The target is an ABM domain-containing protein from Nakamurella, and the sequence shown may be just one domain of it. The site spans strands bearing an arginine, acidic residues and aromatic rings, along with neighboring helices and loops. The binder is a 114-residue nanobody with three binding loops, CDR1, CDR2 and CDR3.

Target sequence: MTGSGPRDVTYRRWRLRPGVPAEAVRDLLRARIAPHYRTLDPAVELDLEQLQDAAAVLAIARWPDRTSYDRATQGPAYQAWLEAYRPILDEWDRLVEFETEWFTRGLL

Starting nanobody: QVQLQESGGGLVQAGGSLRLSCAASGSDRPFYRMGWYRQAPGKQREFVAISRGGRTDYAGSVKGRFTISRDNAKNTVYLQMNSLEPEDTAVYYCNVSESIPPYWGQGTQVTVSA

The two are predicted to dock like this:
Amino acid sequence: MTGSGPRDVTYRRWRLRPGVPAEAVRDLLRARIAPHYRTLDPAVELDLEQLQDAAAVLAIARWPDRTSYDRATQGPAYQAWLEAYRPILDEWDRLVEFETEWFTRGLL
Amino acid sequence: QVQLQESGGGLVQAGGSLRLSCAASGSDRPFYRMGWYRQAPGKQREFVAISRGGRTDYAGSVKGRFTISRDNAKNTVYLQMNSLEPEDTAVYYCNVSESIPPYWGQGTQVTVSA
Repeated sequence: MTGSGPRDVTYRRWRLRPGVPAEAVRDLLRARIAPHYRTLDPAVELDLEQLQDAAAVLAIARWPDRTSYDRATQGPAYQAWLEAYRPILDEWDRLVEFETEWFTRGLL
Repeated sequence: QVQLQESGGGLVQAGGSLRLSCAASGSDRPFYRMGWYRQAPGKQREFVAISRGGRTDYAGSVKGRFTISRDNAKNTVYLQMNSLEPEDTAVYYCNVSESIPPYWGQGTQVTVSA
């Protein structure tokens, strides 16, 4: 609580491709995506929720500090991070299709 | 610092085409996620197309008619809109959604007459 401000949150809704179980998306996020994001910001919290009324998942990223995020995403370290992320995204894109995104800021 | 400027909107008859451009300034780095959203009168802003590191995704209502592309040397993203319908009438917004919060342009009006 001390030293933390309101969190900025990204929400991305992804449709599961035919025959893809949500567990496959969970396993990829846990094994590859979350560890990769923590190399960018070790305090980022990722979550994954399955929609109850659609074959889709909601990928959630909760960022502890916008200033830290902005600093991390500037310069050549970020470009190398993105290049290393590309093959992980290839696996992701075989499982899901992007639908929409939105952004919030916590009030508490 | 980062600013997005859309251009290329206008009035066009149904069946026509338009090409929107969005130039990003205030950054020397290429952006990973650049996209297009639109907002029709009385509706919520909705997703149209996104470019993610050379990958593209489209809203179902525009697949096959709209094409997103980019020129990384100019830090610019384009939206080619073909076979326009009156239902495509909206203010079109460019965004960079890898930032938090995302950067948004001010929008460009597209009006498609019957």

Residues are numbered sequentially along each chain, without an antibody numbering scheme, and every mutation is in the binder. All structures, and all gains or losses in binding, are computed rather than measured. Each variant is made from the best design so far and compared with it.

## Variant 1: P30R and I100M

Suppose P30R and I100M were present. Would the nanobody become a poorer binder?

Prediction: Yes, a poorer one.

In CDR1, P30 rests against target Q79, whereas arginine only grazes that helix. In CDR3, I100 packs against target D8, T10, W63 and Y69 and makes a backbone hydrogen bond to target R66. Methionine stays against W63, R66 and Y69 but loses the rest. Either mutation could be responsible, and neither is kept.

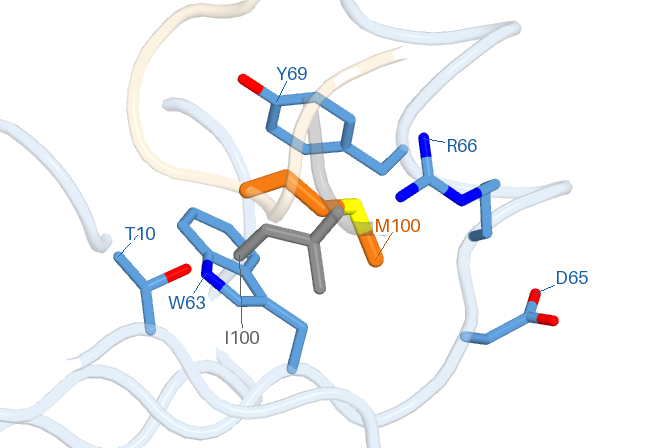
I100M near target T10, W63, R66 and Y69, with the old binder laid onto the new pose and the old side chain gray, the new one orange and target residues blue. The close-ups each come from a single predicted structure, whose polar contacts are dashed; the text goes by what most predictions agree on, which may be fewer bonds.

## Variant 2: R33A

Does R33A weaken or strengthen binding to the target?

Prediction: It weakens binding greatly.

R33 in CDR1 forms a salt bridge with target E101 and lies against target R12 despite their like charges. Alanine has neither the reach nor the charge to do this, and the variant yields no reliable bound structure. The long, positive side chain appears to help hold the nanobody on the strands, so it stays.

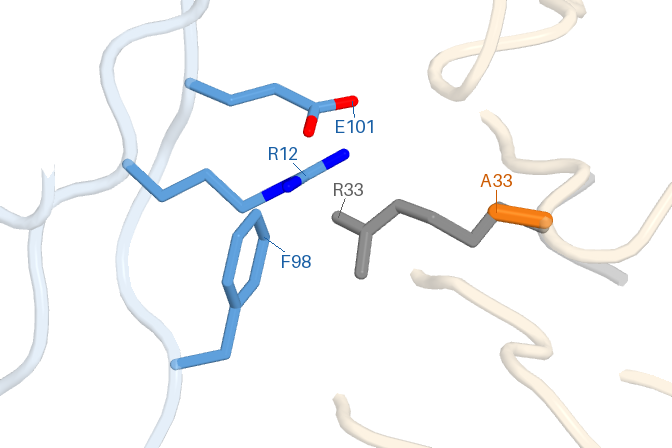
R33A, with target R12, F98 and E101.

## Variant 3: R33S and P102A

Do R33S and P102A leave the target bound more firmly than the best design so far does?

Prediction: No, far less firmly.

Serine is polar but too short to replace the bridge from R33 to target E101. P102A removes a CDR3 ring that packs against target F103. Again the nanobody cannot be placed with confidence. Shortening R33 may be enough to explain this, so little can be said about P102A. Both are dropped.

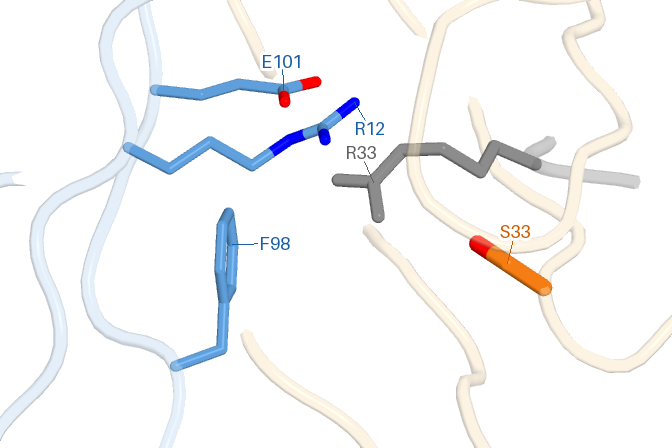
R33S, with target R12, F98 and E101.

## Variant 4: R29F and Y32F

Do R29F and Y32F disrupt the binder's association with the target?

Prediction: No, they promote it.

R29 in CDR1 lies against target T73 and Y78 and hydrogen-bonds to the T73 backbone. Phenylalanine instead settles on target G75, P76 and Q79, where a flat ring can cover the backbone and proline. Position 32 packs against target L82 and L89 both before and after losing its hydroxyl. The two mutations are carried forward, though this variant cannot divide the credit.

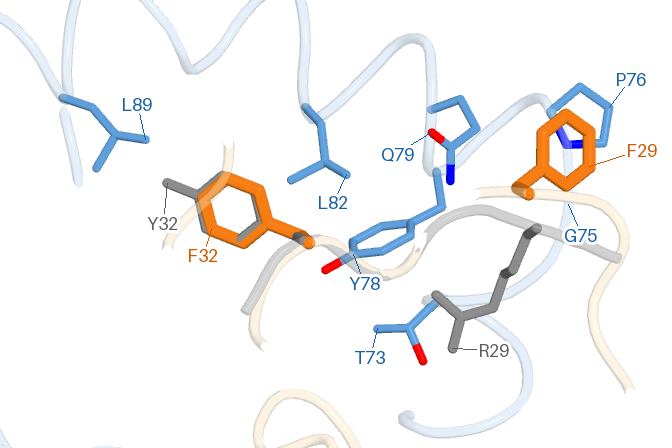
R29F and Y32F, with target T73, G75, P76, Q79, L82 and L89.

## Variant 5: F32Y

What happens to binding in the F32Y variant?

Prediction: It likely goes down.

This reversal isolates position 32. Both rings touch target L82 and L89, so the contacts alone do not explain the difference. Plausibly, the tyrosine hydroxyl gives up water beside these leucines without finding a partner. F32 stays.

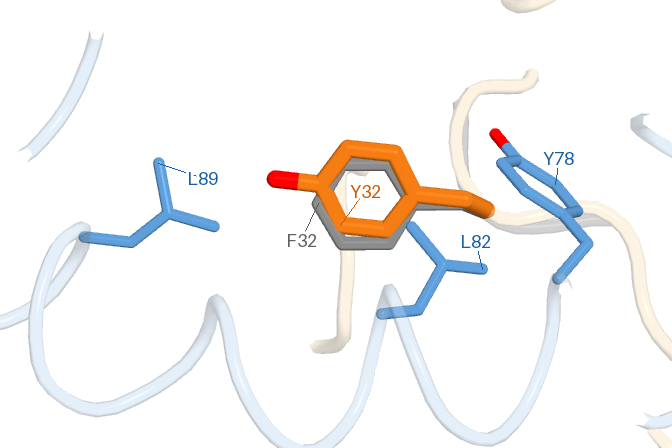
F32Y, with target Y78, L82 and L89.

## Variant 6: R55E and D57E

Suppose R55E and D57E were present. Would binding suffer?

Prediction: Yes, severely.

R55 in CDR2 forms salt bridges with target D90 and D93, packs against L89 and hydrogen-bonds to the backbone of R86. Binder D57 rests on target F98. With two glutamates, no dependable complex emerges. A negative charge facing two aspartates is a likely cause, although the longer side chain at 57 may contribute. Neither is kept.

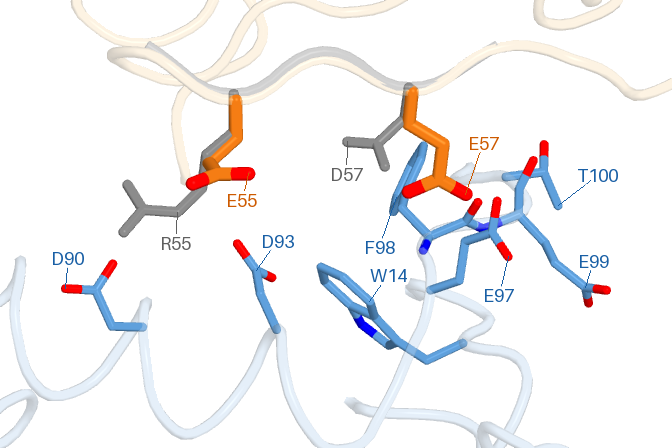
R55E and D57E laid onto the earlier design's pose, with target W14, D90, D93 and F98.

## Variant 7: R33Y and R55H

Do R33Y and R55H weaken or strengthen binding?

Prediction: They weaken it.

Tyrosine at 33 still lies against target R12 but cannot form a salt bridge with E101. Histidine at 55 keeps touching target L89 and replaces the salt bridges to D90 and D93 with hydrogen bonds. The complex survives, unlike with the small residues at 33, so bulk there may be useful. The loss cannot be assigned to either mutation, and both are discarded.

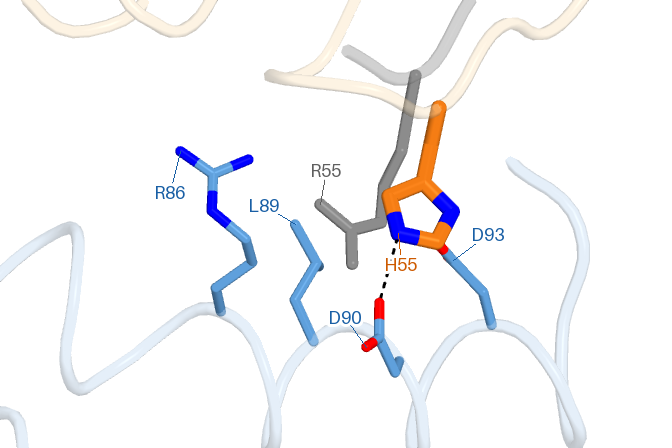
R55H, with target R86, L89, D90 and D93.

## Variant 8: P30Y and R55K

I'm curious whether P30Y and R55K give a firmer hold on the target. Do they?

Prediction: No, a looser one.

P30 now only brushes target Q79, while tyrosine packs against it and adds a backbone hydrogen bond. Lysine at 55 preserves the salt bridges to target D90 and D93 but loses the hydrogen bond to the R86 backbone. These contacts offer no clear reason for the decline, and neither mutation is retained.

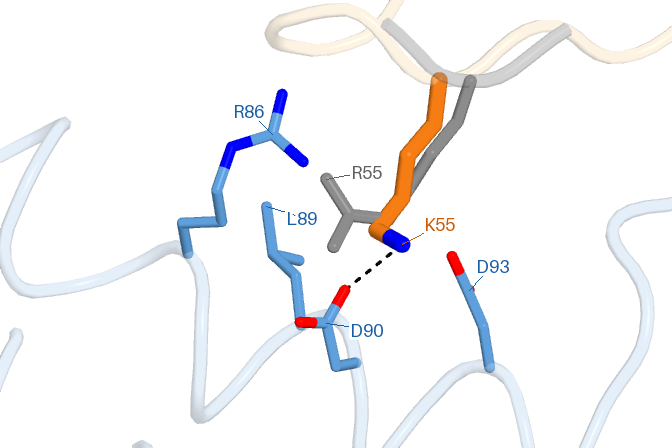
R55K, with target R86, L89, D90 and D93.

## Variant 9: I50Q and R55L

Do I50Q and R55L disrupt association with the target?

Prediction: No, association is promoted.

In CDR2, glutamine at 50 packs against target F98 as isoleucine did. Leucine at 55 gives up both salt bridges and the hydrogen bond but packs against target L89 and D93. It also removes a positive charge near target R86. Elsewhere, binder R33 loses its bridge to target E101, so that bridge is not indispensable in every design.

Nonpolar packing at 55 may compensate for the lost charge pairs, but the gain could also come from Q50. Both are carried forward.

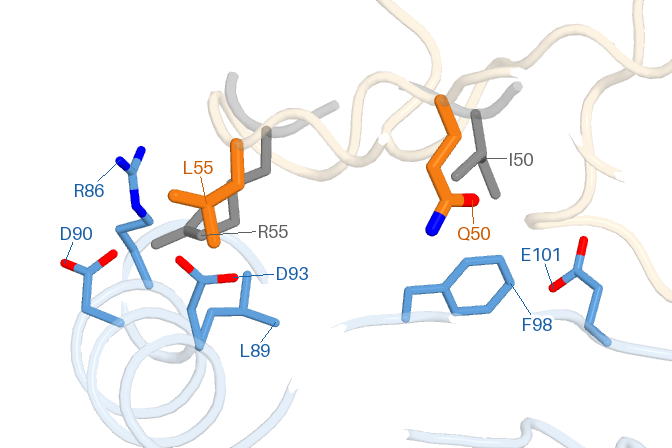
R55L and I50Q, with target R86, L89, D90, D93 and F98.

## Variant 10: F29R and F32Y

What happens to binding with F29R and F32Y?

Prediction: It likely falls.

Arginine at 29 leaves target G75, P76 and Q79 to hydrogen-bond with T73, while tyrosine at 32 stays against L82 and L89. Restoring these starting residues supports the phenylalanine pair, which is retained. Since F32Y was unfavorable by itself, position 29's own share remains uncertain.

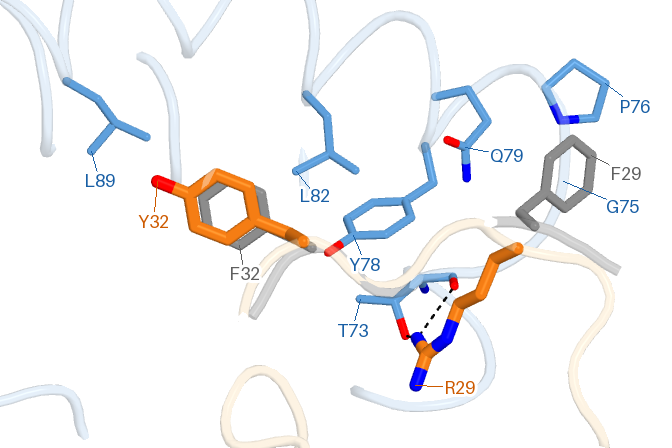
F29R and F32Y, with target T73, G75, P76, Q79, L82 and L89.

## Variant 11: I100D

Suppose I100D were present. Would this make a poorer binder?

Prediction: Yes, a much poorer one.

Aspartate gains hydrogen bonds to target T10 and W63 and a salt bridge to R12. However, isoleucine's packing against target D8, W63 and Y69 disappears, as does the backbone bond to R66. Binder S97 also loses its hydrogen bonds to target R12 and E101. The new polar contacts probably cannot repay the cost of placing a charge in this aromatic patch. I100 stays.

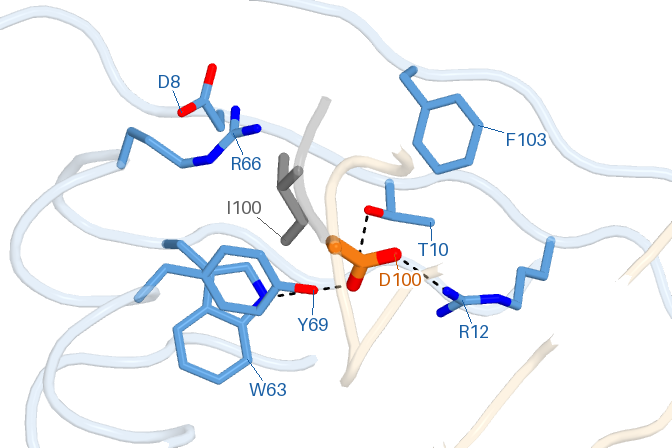
I100D, with target T10, R12, W63, R66 and Y69.

## Variant 12: S97K

Does S97K weaken or strengthen binding?

Prediction: It weakens binding sharply.

S97 in CDR3 hydrogen-bonds to target E101 and, through the backbone, to R12. Lysine keeps the backbone bond but loses E101 and lies against target F98. The nanobody shifts, and its F29 leaves target G75, P76 and Q79. The long side chain may not fit where serine did, and serine is kept.

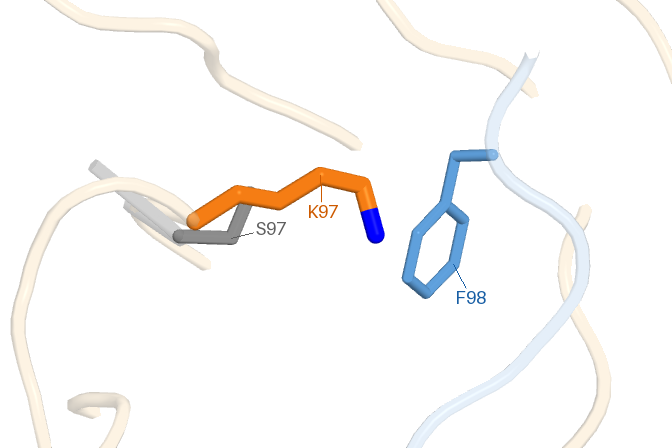
S97K beside target F98, with the old binder laid onto the new pose.

## Variant 13: R52Y and L55A

Would R52Y and L55A leave the target held more firmly?

Prediction: No, much less firmly.

R52 in CDR2 packs against target W14 and forms a salt bridge with D93, pairing with both a ring and an acid. Tyrosine cannot supply the charge, and alanine at 55 removes most of the side chain that touches target L89 and D93. No trustworthy bound arrangement is found. Either loss could matter, and both mutations are rejected.

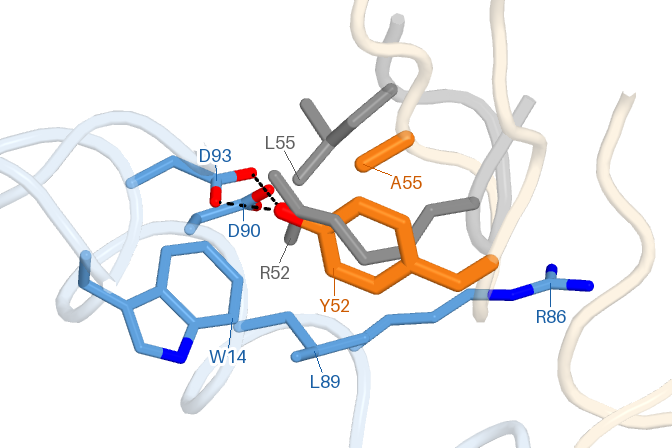
R52Y and L55A, with target W14, L89, D90 and D93.

## Variant 14: S99G

Does S99G disrupt association with the target?

Prediction: No, it promotes association.

S99 in CDR3 only skims target F103. Glycine lies lightly against target Y37, L40, W63, Y69 and W81, and the nanobody shifts. Binder F31 gains target Y78, binder F32 gains target R86, and binder Y37 gains target F103. Meanwhile, binder F29 leaves target G75 and P76, and binder L55 leaves target L89.

Glycine hardly makes contacts itself, so its small size and backbone freedom probably let the loop settle differently. S99G is carried forward.

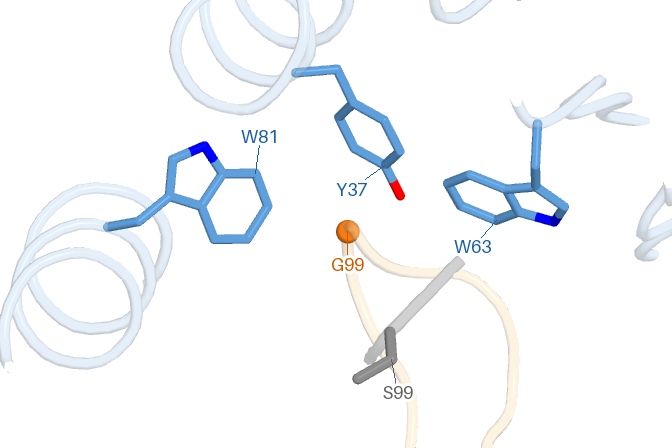
S99G near target Y37, W63 and W81, with the old binder laid onto the new pose.

## Variant 15: F29Y and S97K

What happens to binding in the variant with F29Y and S97K?

Prediction: It likely decreases.

F29 now packs against target Y78 and Q79, whereas tyrosine lies on G75, P76 and Q79. Lysine at 97 trades serine's hydrogen bonds to target R12 and Y78 for a salt bridge with E101. The nanobody shifts, undoing the contacts that its F31, F32 and Y37 had just gained. Lysine's earlier result makes it a suspect, but F29Y is not tested alone. Neither is kept.

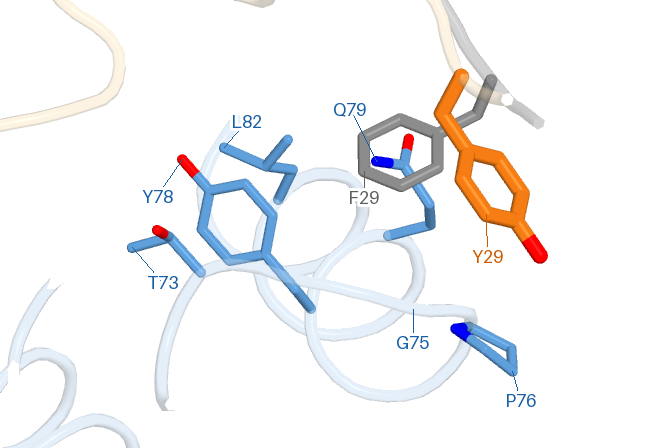
F29Y, with target G75, P76, Y78 and Q79.

## Variant 16: G54L

Suppose G54L were present. Would the nanobody bind less well?

Prediction: Yes, far less well.

Glycine and leucine at this CDR2 position both make only glancing contact with target R86, so direct contacts explain little. The nanobody shifts, and its F31, F32 and Y37 lose target Y78, R86 and F103, respectively. The loop may need a backbone shape that glycine adopts more easily. G54 stays.

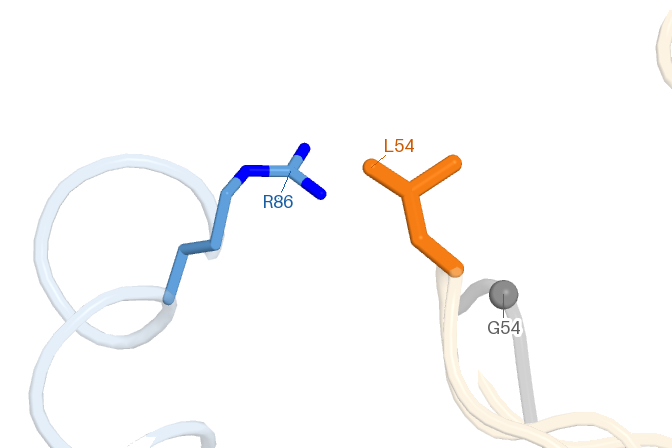
G54L beside target R86.

## Variant 17: N95Q

Does N95Q weaken or strengthen binding?

Prediction: Neither; binding is about steady.

N95, at the base of CDR3, scarcely reaches target F103. The longer glutamine hydrogen-bonds to target E101, and binder F29 gains contact with target L82, but binder S97 loses its backbone bond to target Y78. These changes may offset each other, and N95Q is not adopted.

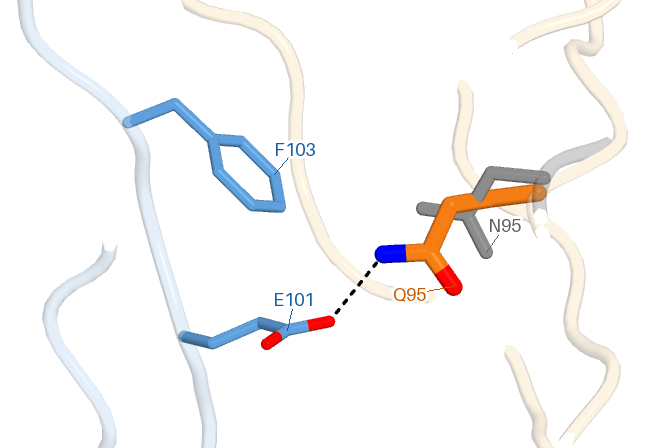
N95Q, with target E101 and F103.

## What this target wants

The best design overall is variant 14, which carries R29F, Y32F, I50Q, R55L and S99G. It is predicted to bind far better than the starting nanobody, with a confidently modelled interface.

Final nanobody: QVQLQESGGGLVQAGGSLRLSCAASGSDFPFFRMGWYRQAPGKQREFVAQSRGGLTDYAGSVKGRFTISRDNAKNTVYLQMNSLEPEDTAVYYCNVSEGIPPYWGQGTQVTVSA

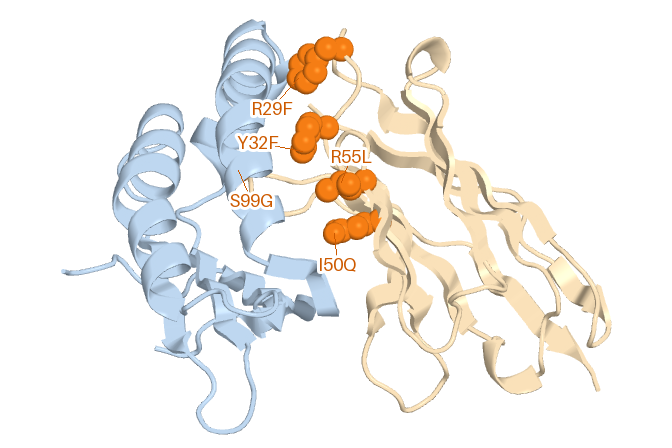
The whole final complex, with the target pale blue, the binder pale orange and side chains that differ from the start as orange spheres.

Along the target's helices, the predictions favor aromatic CDR1 side chains: F29 and F31 against target Y78, and F32 against target L82, R86 and L89. The evidence is clearest at 32, where phenylalanine is preferred to tyrosine.

They also favor keeping two binder arginines, R33 facing target E101 and R52 against target W14 and D93, although R52 is only changed alongside another residue. Leucine at 55 and glutamine at 50 are favored as a pair. Binder F47, Q50 and D57 surround target F98, while binder Y37, P102 and W104 meet target F103.

In CDR3, the predictions favor a small, polar S97, a flexible G99 and a nonpolar I100, which finally packs against target Y69, T73 and Y78. Binder E98, never varied, forms a salt bridge with target R12.

The changes to avoid, according to the predictions, are a short side chain at 33, leucine in place of G54, glutamates at 55 and 57 together, lysine at 97 and aspartate at 100. An added hydrogen bond or salt bridge does not by itself improve predicted binding here, especially when the surrounding packing is lost.